User: Which surface of the Cellulomonas bogoriensis esterase does this 94-residue minibinder cover?

Target: MARLVYVDSGPLPNGMAQADFEGPDARAANQDLVRAHGDGWRLPPPPWATLAAEVPEVDDATVAALVEGSQPQPWLSATQPVALTDAWTRLPRTGVLCSFSLDQLQQMAPHAPAFAHMVDGDWTYVELPTWHWPMLSRPGALAAVLDQVSRETVAPVG

Starting binder: LLKEIAEEFLKKYSRKYDIEPDYTILESTNQLFVIAKVKDKDSGEKISALFQITDLAGRLSVNLWNSDGSYVSEVGEEFRKAFKEFLEEELAKR

Model: Its strands lie across a largely nonpolar patch around target Met108, His111 and Phe115, and reach the more polar stretch from Asp20 to Asp25. All structures and outcomes here are computed predictions, not measurements.

User: Binder Leu26 rests against target Gln107, and binder Arg80 forms a salt bridge with target Asp25. Would Leu26→Met with Arg80→Asn improve the design?

Model: No, a predicted setback. The binder shifts, with Met26 meeting target Gln104 and Met108 and Asn80 finding no lasting partner. Losing the charge pair may hurt, but the swaps cannot be judged separately.

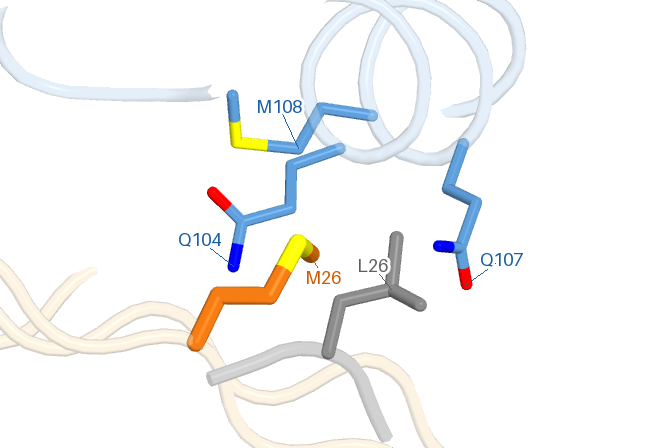
Leu26→Met near target Gln104, Gln107 and Met108, with the old side chain gray, the new one orange and target residues blue. Only one of the repeated predictions is pictured each time, with dashes for its possible hydrogen bonds; only those that persist from model to model count as bonds in the text.

User: Binder Ile35 lies against target His111, which binder Asn66 only grazes. Is Ile35→Leu with Asn66→His predicted to bind better?

Model: No, predicted worse. Leu35 still meets target His111 and His66 skims that loop, but hydrogen bonds to target Gln104 and His111 disappear elsewhere, suggesting a disturbed fit.

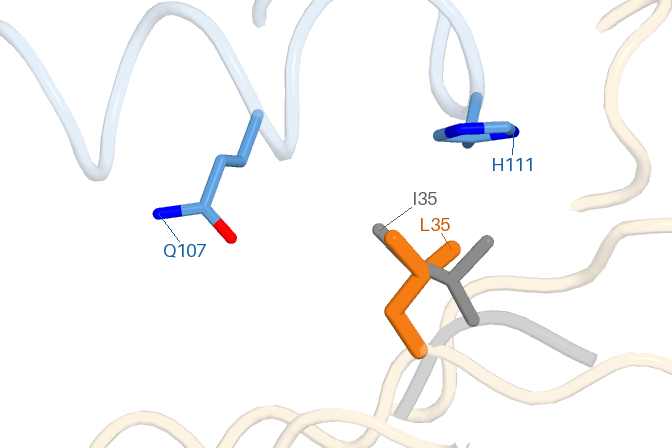
Ile35→Leu beside target Gln107 and His111.

User: Binder Leu50, on the third strand, nestles against target Met108, His111 and Phe115. Does Leu50→Asn compromise recognition?

Model: Yes, predicted recognition is severely compromised, and no reliable bound arrangement emerges. A polar amide probably cannot replace leucine against this greasy patch.

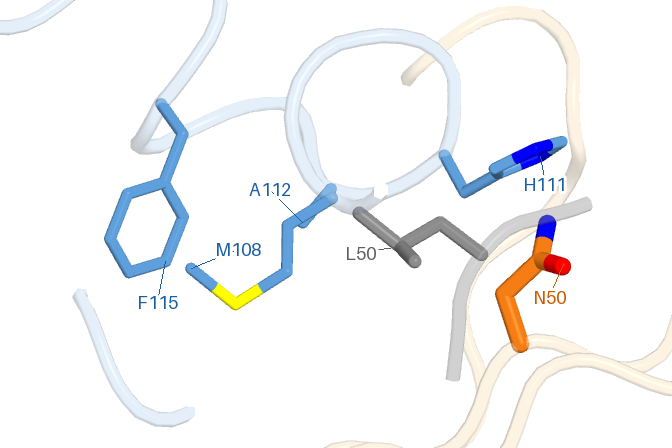
Leu50→Asn among target Met108, His111, Ala112 and Phe115.

User: Would Asn66→Thr alone, at the binder loop position grazing target His111, improve on the starting design?

Model: Yes, a predicted improvement, and it becomes the current lead. Thr66 only brushes target His111, Ala112 and Pro113, while binder Ser28 gains contact with target Phe100. Other contacts are lost, so the cause is unclear.

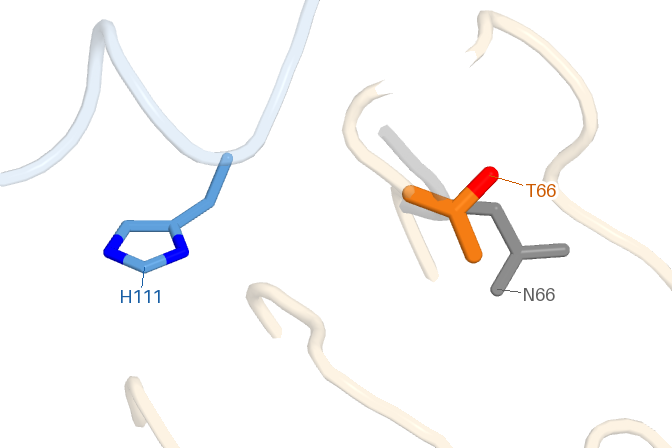
Asn66→Thr beside target His111.

User: Binder Phe33, on the second strand, presses against target Met108 and Phe115. Is Phe33→Leu predicted to bind better?

Model: No, predicted worse. The leucine keeps target Met108 but loses Phe115, probably because it lacks the ring's reach.

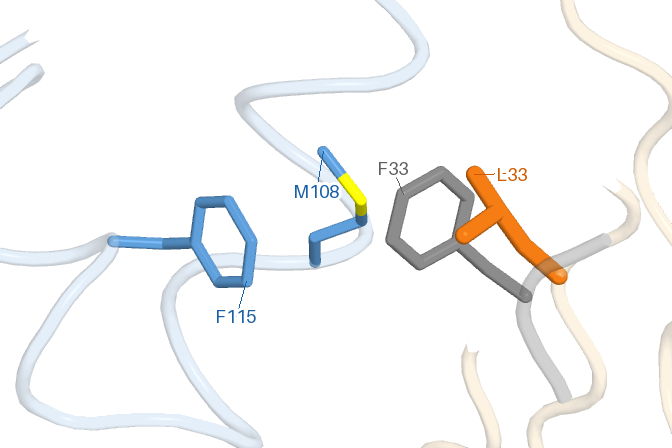
Phe33→Leu facing target Met108 and Phe115.

User: Binder Leu26 now touches target Gln104 and Gln107, while binder Thr29 lies against target Ser99, their backbones hydrogen-bonded. Does Leu26→Lys with Thr29→Ile compromise recognition?

Model: Yes, predicted recognition suffers greatly. Lys26 hydrogen-bonds to target Gln107 and Ile29 meets target Trp131, but the backbone bonds to Ser99 and Gln104 vanish. Binder Asp55 also nears target Glu54, so charge repulsion may add to the cost.

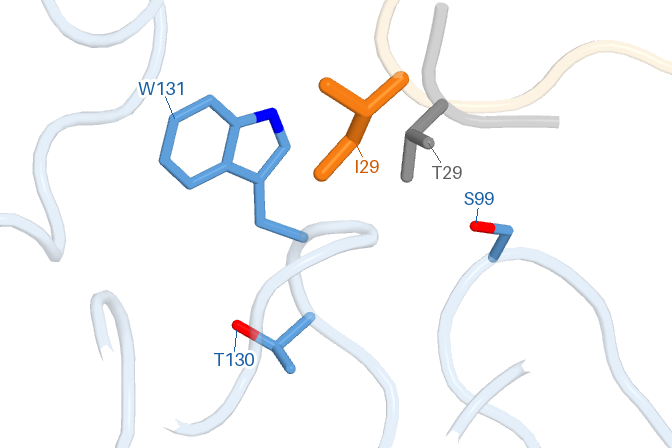
Thr29→Ile near target Ser99, Thr130 and Trp131.

User: Binder Ser28 bonds to target Ser99's backbone and touches Phe100; binder Ser67 pairs backbones with target His111. Would Ser28→Gly with Ser67→Pro improve the current lead?

Model: Yes, an expected improvement, and both carry forward. Each new residue touches the target only lightly, though binder Thr29 gains a hydrogen bond to target Cys98's backbone. Glycine's flexibility or proline's stiffness might favor the bound shape, but neither is isolated.

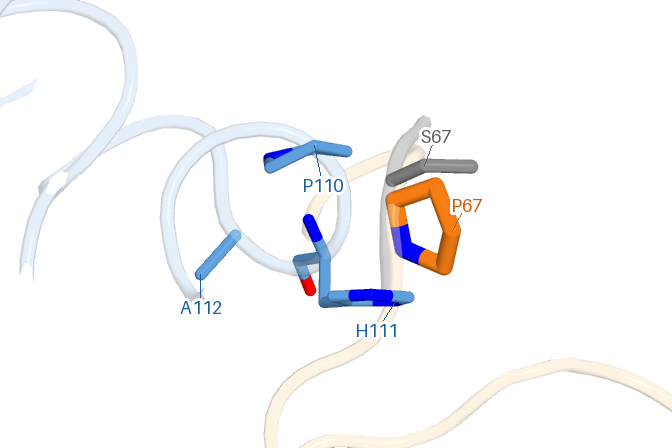
Ser67→Pro beside target Pro110, His111 and Ala112.

User: Binder Thr66 skims target His111, Ala112 and Pro113. Is the reversal, Thr66→Asn, predicted to bind better?

Model: No, predicted comparable, so Thr66 stays. Asparagine skims the same residues. Threonine's earlier advantage may depend on its surroundings, which now include binder Pro67.

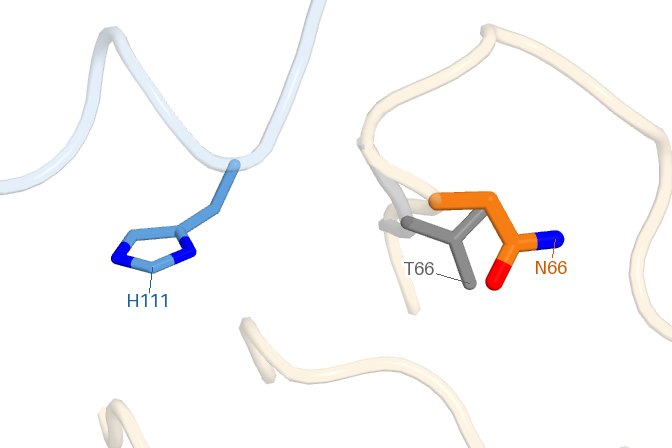
Thr66→Asn beside target His111.

User: Binder Gln52 grazes target Phe21 and Phe115, and binder Val62's backbone bonds to target Asp25. Does Gln52→His with Val62→Ser compromise recognition?

Model: No, predicted recognition is essentially unaffected, and the current lead stands. His52 brushes target Phe21, and Ser62 loses the Asp25 bond. New hydrogen bonds from binder Gln31 to target Ser99 may compensate.

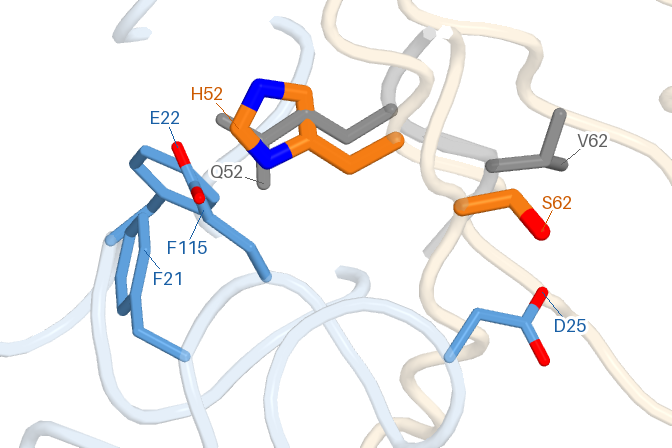
Val62→Ser and Gln52→His with target Phe21, Glu22, Asp25 and Phe115.

User: On the fourth strand, binder Asn63 bonds to target Phe21's backbone and touches Gly23. Binder Trp65 spans target Met16, Phe21, Ala112, Ala114 and Phe115. Would Asn63→Met with Trp65→Val be an improvement?

Model: No, a large predicted setback. Met63 touches target Phe21 and Glu22 without that hydrogen bond, and Val65 reaches only target Ala112. Losing the broad indole ring plausibly matters, though this round cannot apportion the damage.

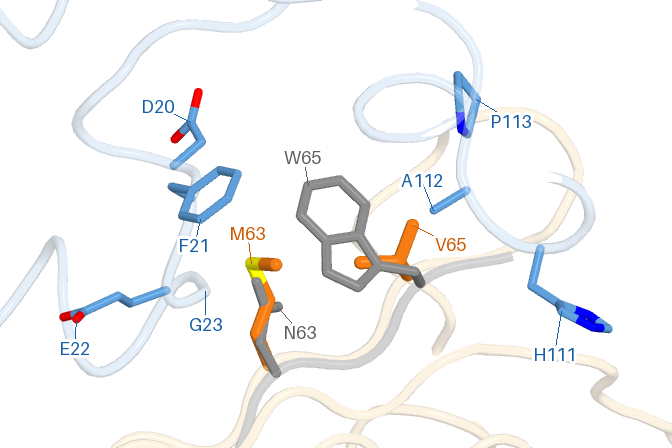
Trp65→Val and Asn63→Met near target Phe21, Glu22, Gly23 and Ala112.

User: Binder Phe33 now contacts target Phe100 and Met108, while binder Arg59 just reaches target Ala29. Is Phe33→Leu with Arg59→Ala predicted to bind better?

Model: No, predicted far worse. The leucine retains only target Met108, and Ala59 has no stable contact. This echoes the earlier loss of the ring, although removing arginine may contribute.

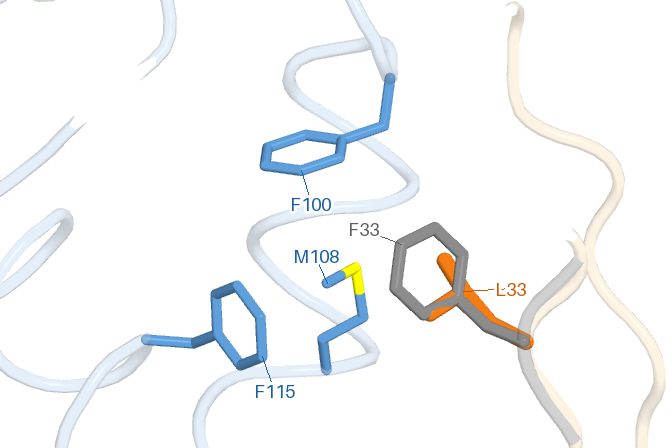
Phe33→Leu facing target Phe100, Met108 and Phe115.

User: Binder Gln52 lightly touches target Phe21 and Phe115, and binder Tyr71, in a loop, grazes target Pro24. Does Gln52→His with Tyr71→Lys compromise recognition?

Model: No, predicted recognition improves, and both join the current lead. His52 settles against target Phe21, while Lys71 has no steady partner. Binder Gln31 bonds to target Ser99, and binder Phe33 regains target Phe115. Ring packing may help, but His52 brings no net gain alongside Ser62, so it cannot take sole credit.

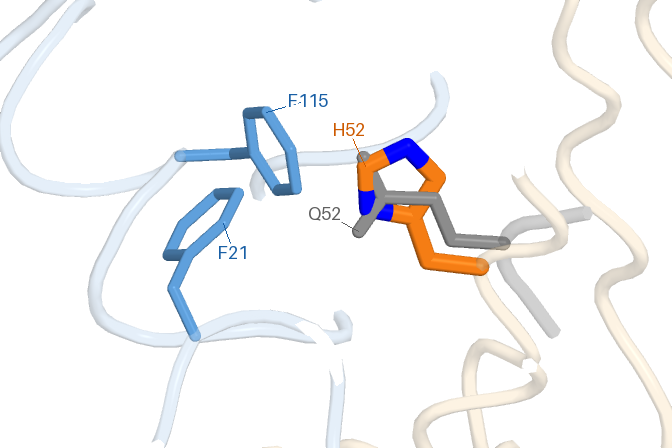
Gln52→His near target Phe21 and Phe115.

User: On the third strand, binder Thr54 brushes target Glu22, and binder Leu56 leans on target Leu51. Would Thr54→Ile with Leu56→Met improve the current lead?

Model: No, a lateral change in the predictions, and neither is kept. Ile54 makes no lasting contact and Met56 still meets target Leu51, suggesting either nonpolar chain serves there.

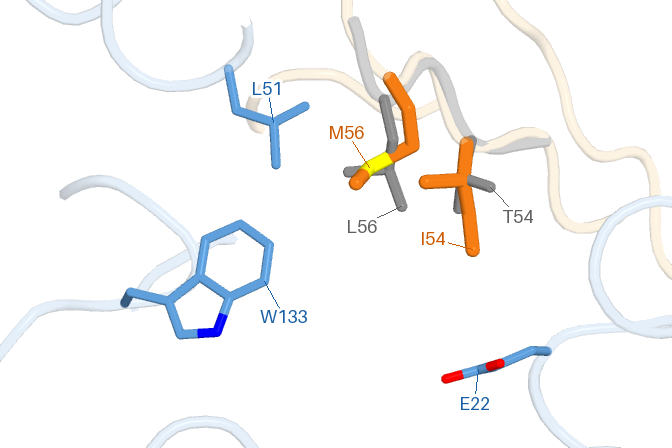
Leu56→Met and Thr54→Ile with target Glu22, Leu51 and Trp133.

User: Binder Arg59 hydrogen-bonds to target Asn30, and Lys84, on the binder's second helix, touches target Asp25. Is Arg59→Tyr with Lys84→Arg predicted to bind better?

Model: No, predicted comparable, so the current lead stays. Tyr59 rests on target Ala29, and Arg84 forms a salt bridge with target Asp25. Binder Ala57 loses target Thr50 and Leu51, perhaps offsetting any gain.

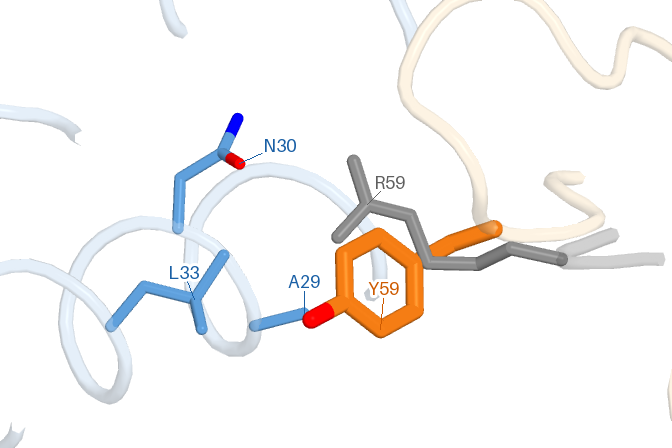
Arg59→Tyr near target Ala29, Asn30 and Leu33.

User: Binder Phe33 sits against target Phe100, Met108 and Phe115, and binder Gly69 skims target Pro113. Does Phe33→Tyr with Gly69→Ser compromise recognition?

Model: Yes, predicted recognition is compromised. Tyr33 loses target Phe100, and Ser69 holds no contact. The added ring hydroxyl may suit this nonpolar patch poorly, though the loop swap could also matter.

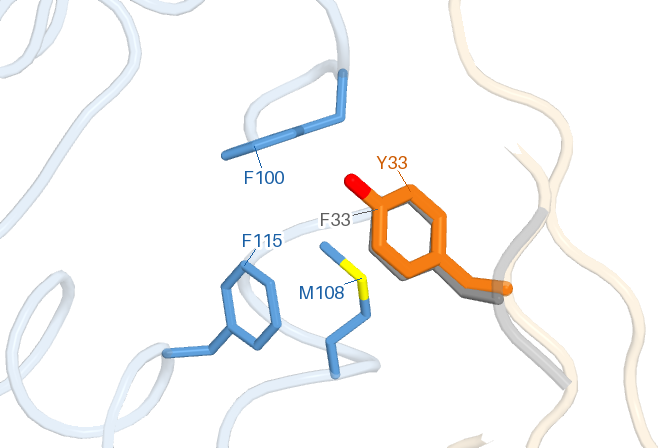
Phe33→Tyr among target Phe100, Met108 and Phe115.

User: Binder His52 rests on target Phe21; binder Asn63 bonds to that residue's backbone and touches target Glu22 and Gly23. Would His52→Arg with Asn63→Thr be an improvement?

Model: No, a predicted setback. Arg52 keeps target Phe21, but Thr63 bonds to target Glu22's backbone instead, and binder Trp65 loses target Met16. The relocated bond may unsettle nearby packing, though either swap could be responsible.

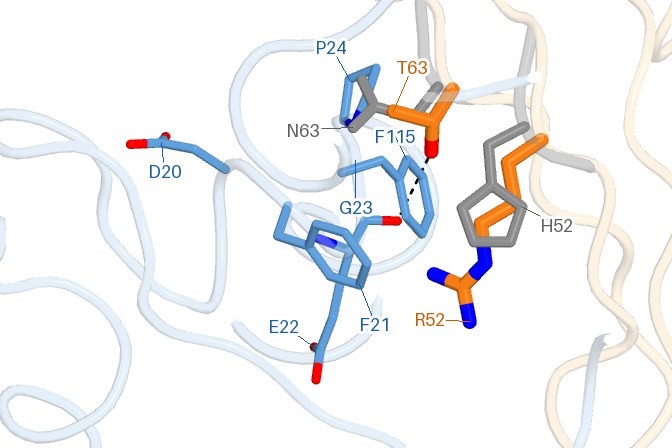
Asn63→Thr and His52→Arg near target Phe21, Glu22, Gly23 and Phe115.

User: Which design is best overall?

Model: The one carrying Ser28→Gly, Gln52→His, Asn66→Thr, Ser67→Pro and Tyr71→Lys. It is predicted to bind far better than the start, with a confidently modelled interface.

Final binder: LLKEIAEEFLKKYSRKYDIEPDYTILEGTNQLFVIAKVKDKDSGEKISALFHITDLAGRLSVNLWTPDGSKVSEVGEEFRKAFKEFLEEELAKR

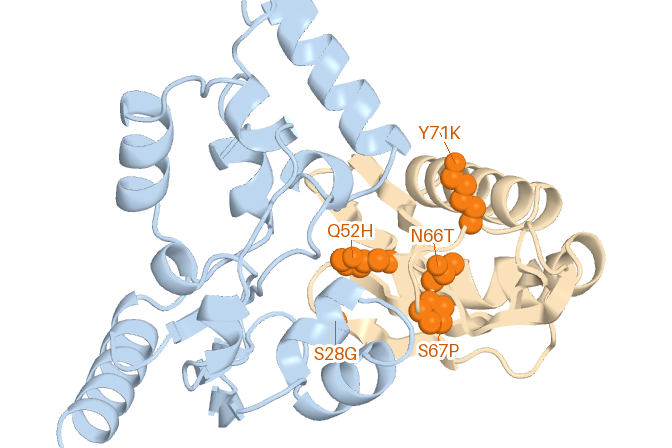
The final complex, with the target pale blue, the binder pale orange and side chains that differ from the start as orange spheres.

User: What does this target want from a binder?

Model: The predictions most clearly favor nonpolar Leu50 and aromatic Phe33 on the binder, covering target Met108 and Phe115. Paired swaps also suggest keeping binder Trp65's broad ring and the hydrogen bonds from binder Asn63 and Thr29 to the target's backbone. In the best design, binder His52 meets target Phe21, and positive Arg80 and Lys84 face target Asp25.

Binder positions 54, 56 and 59 appear more tolerant, and every gain includes a swap in the loop spanning binder positions 66 to 71. The predictions argue against a polar amide at binder position 50 or a smaller side chain at 33 and, less certainly, against adding a hydroxyl at 33, shrinking 65 or removing the charge at 80.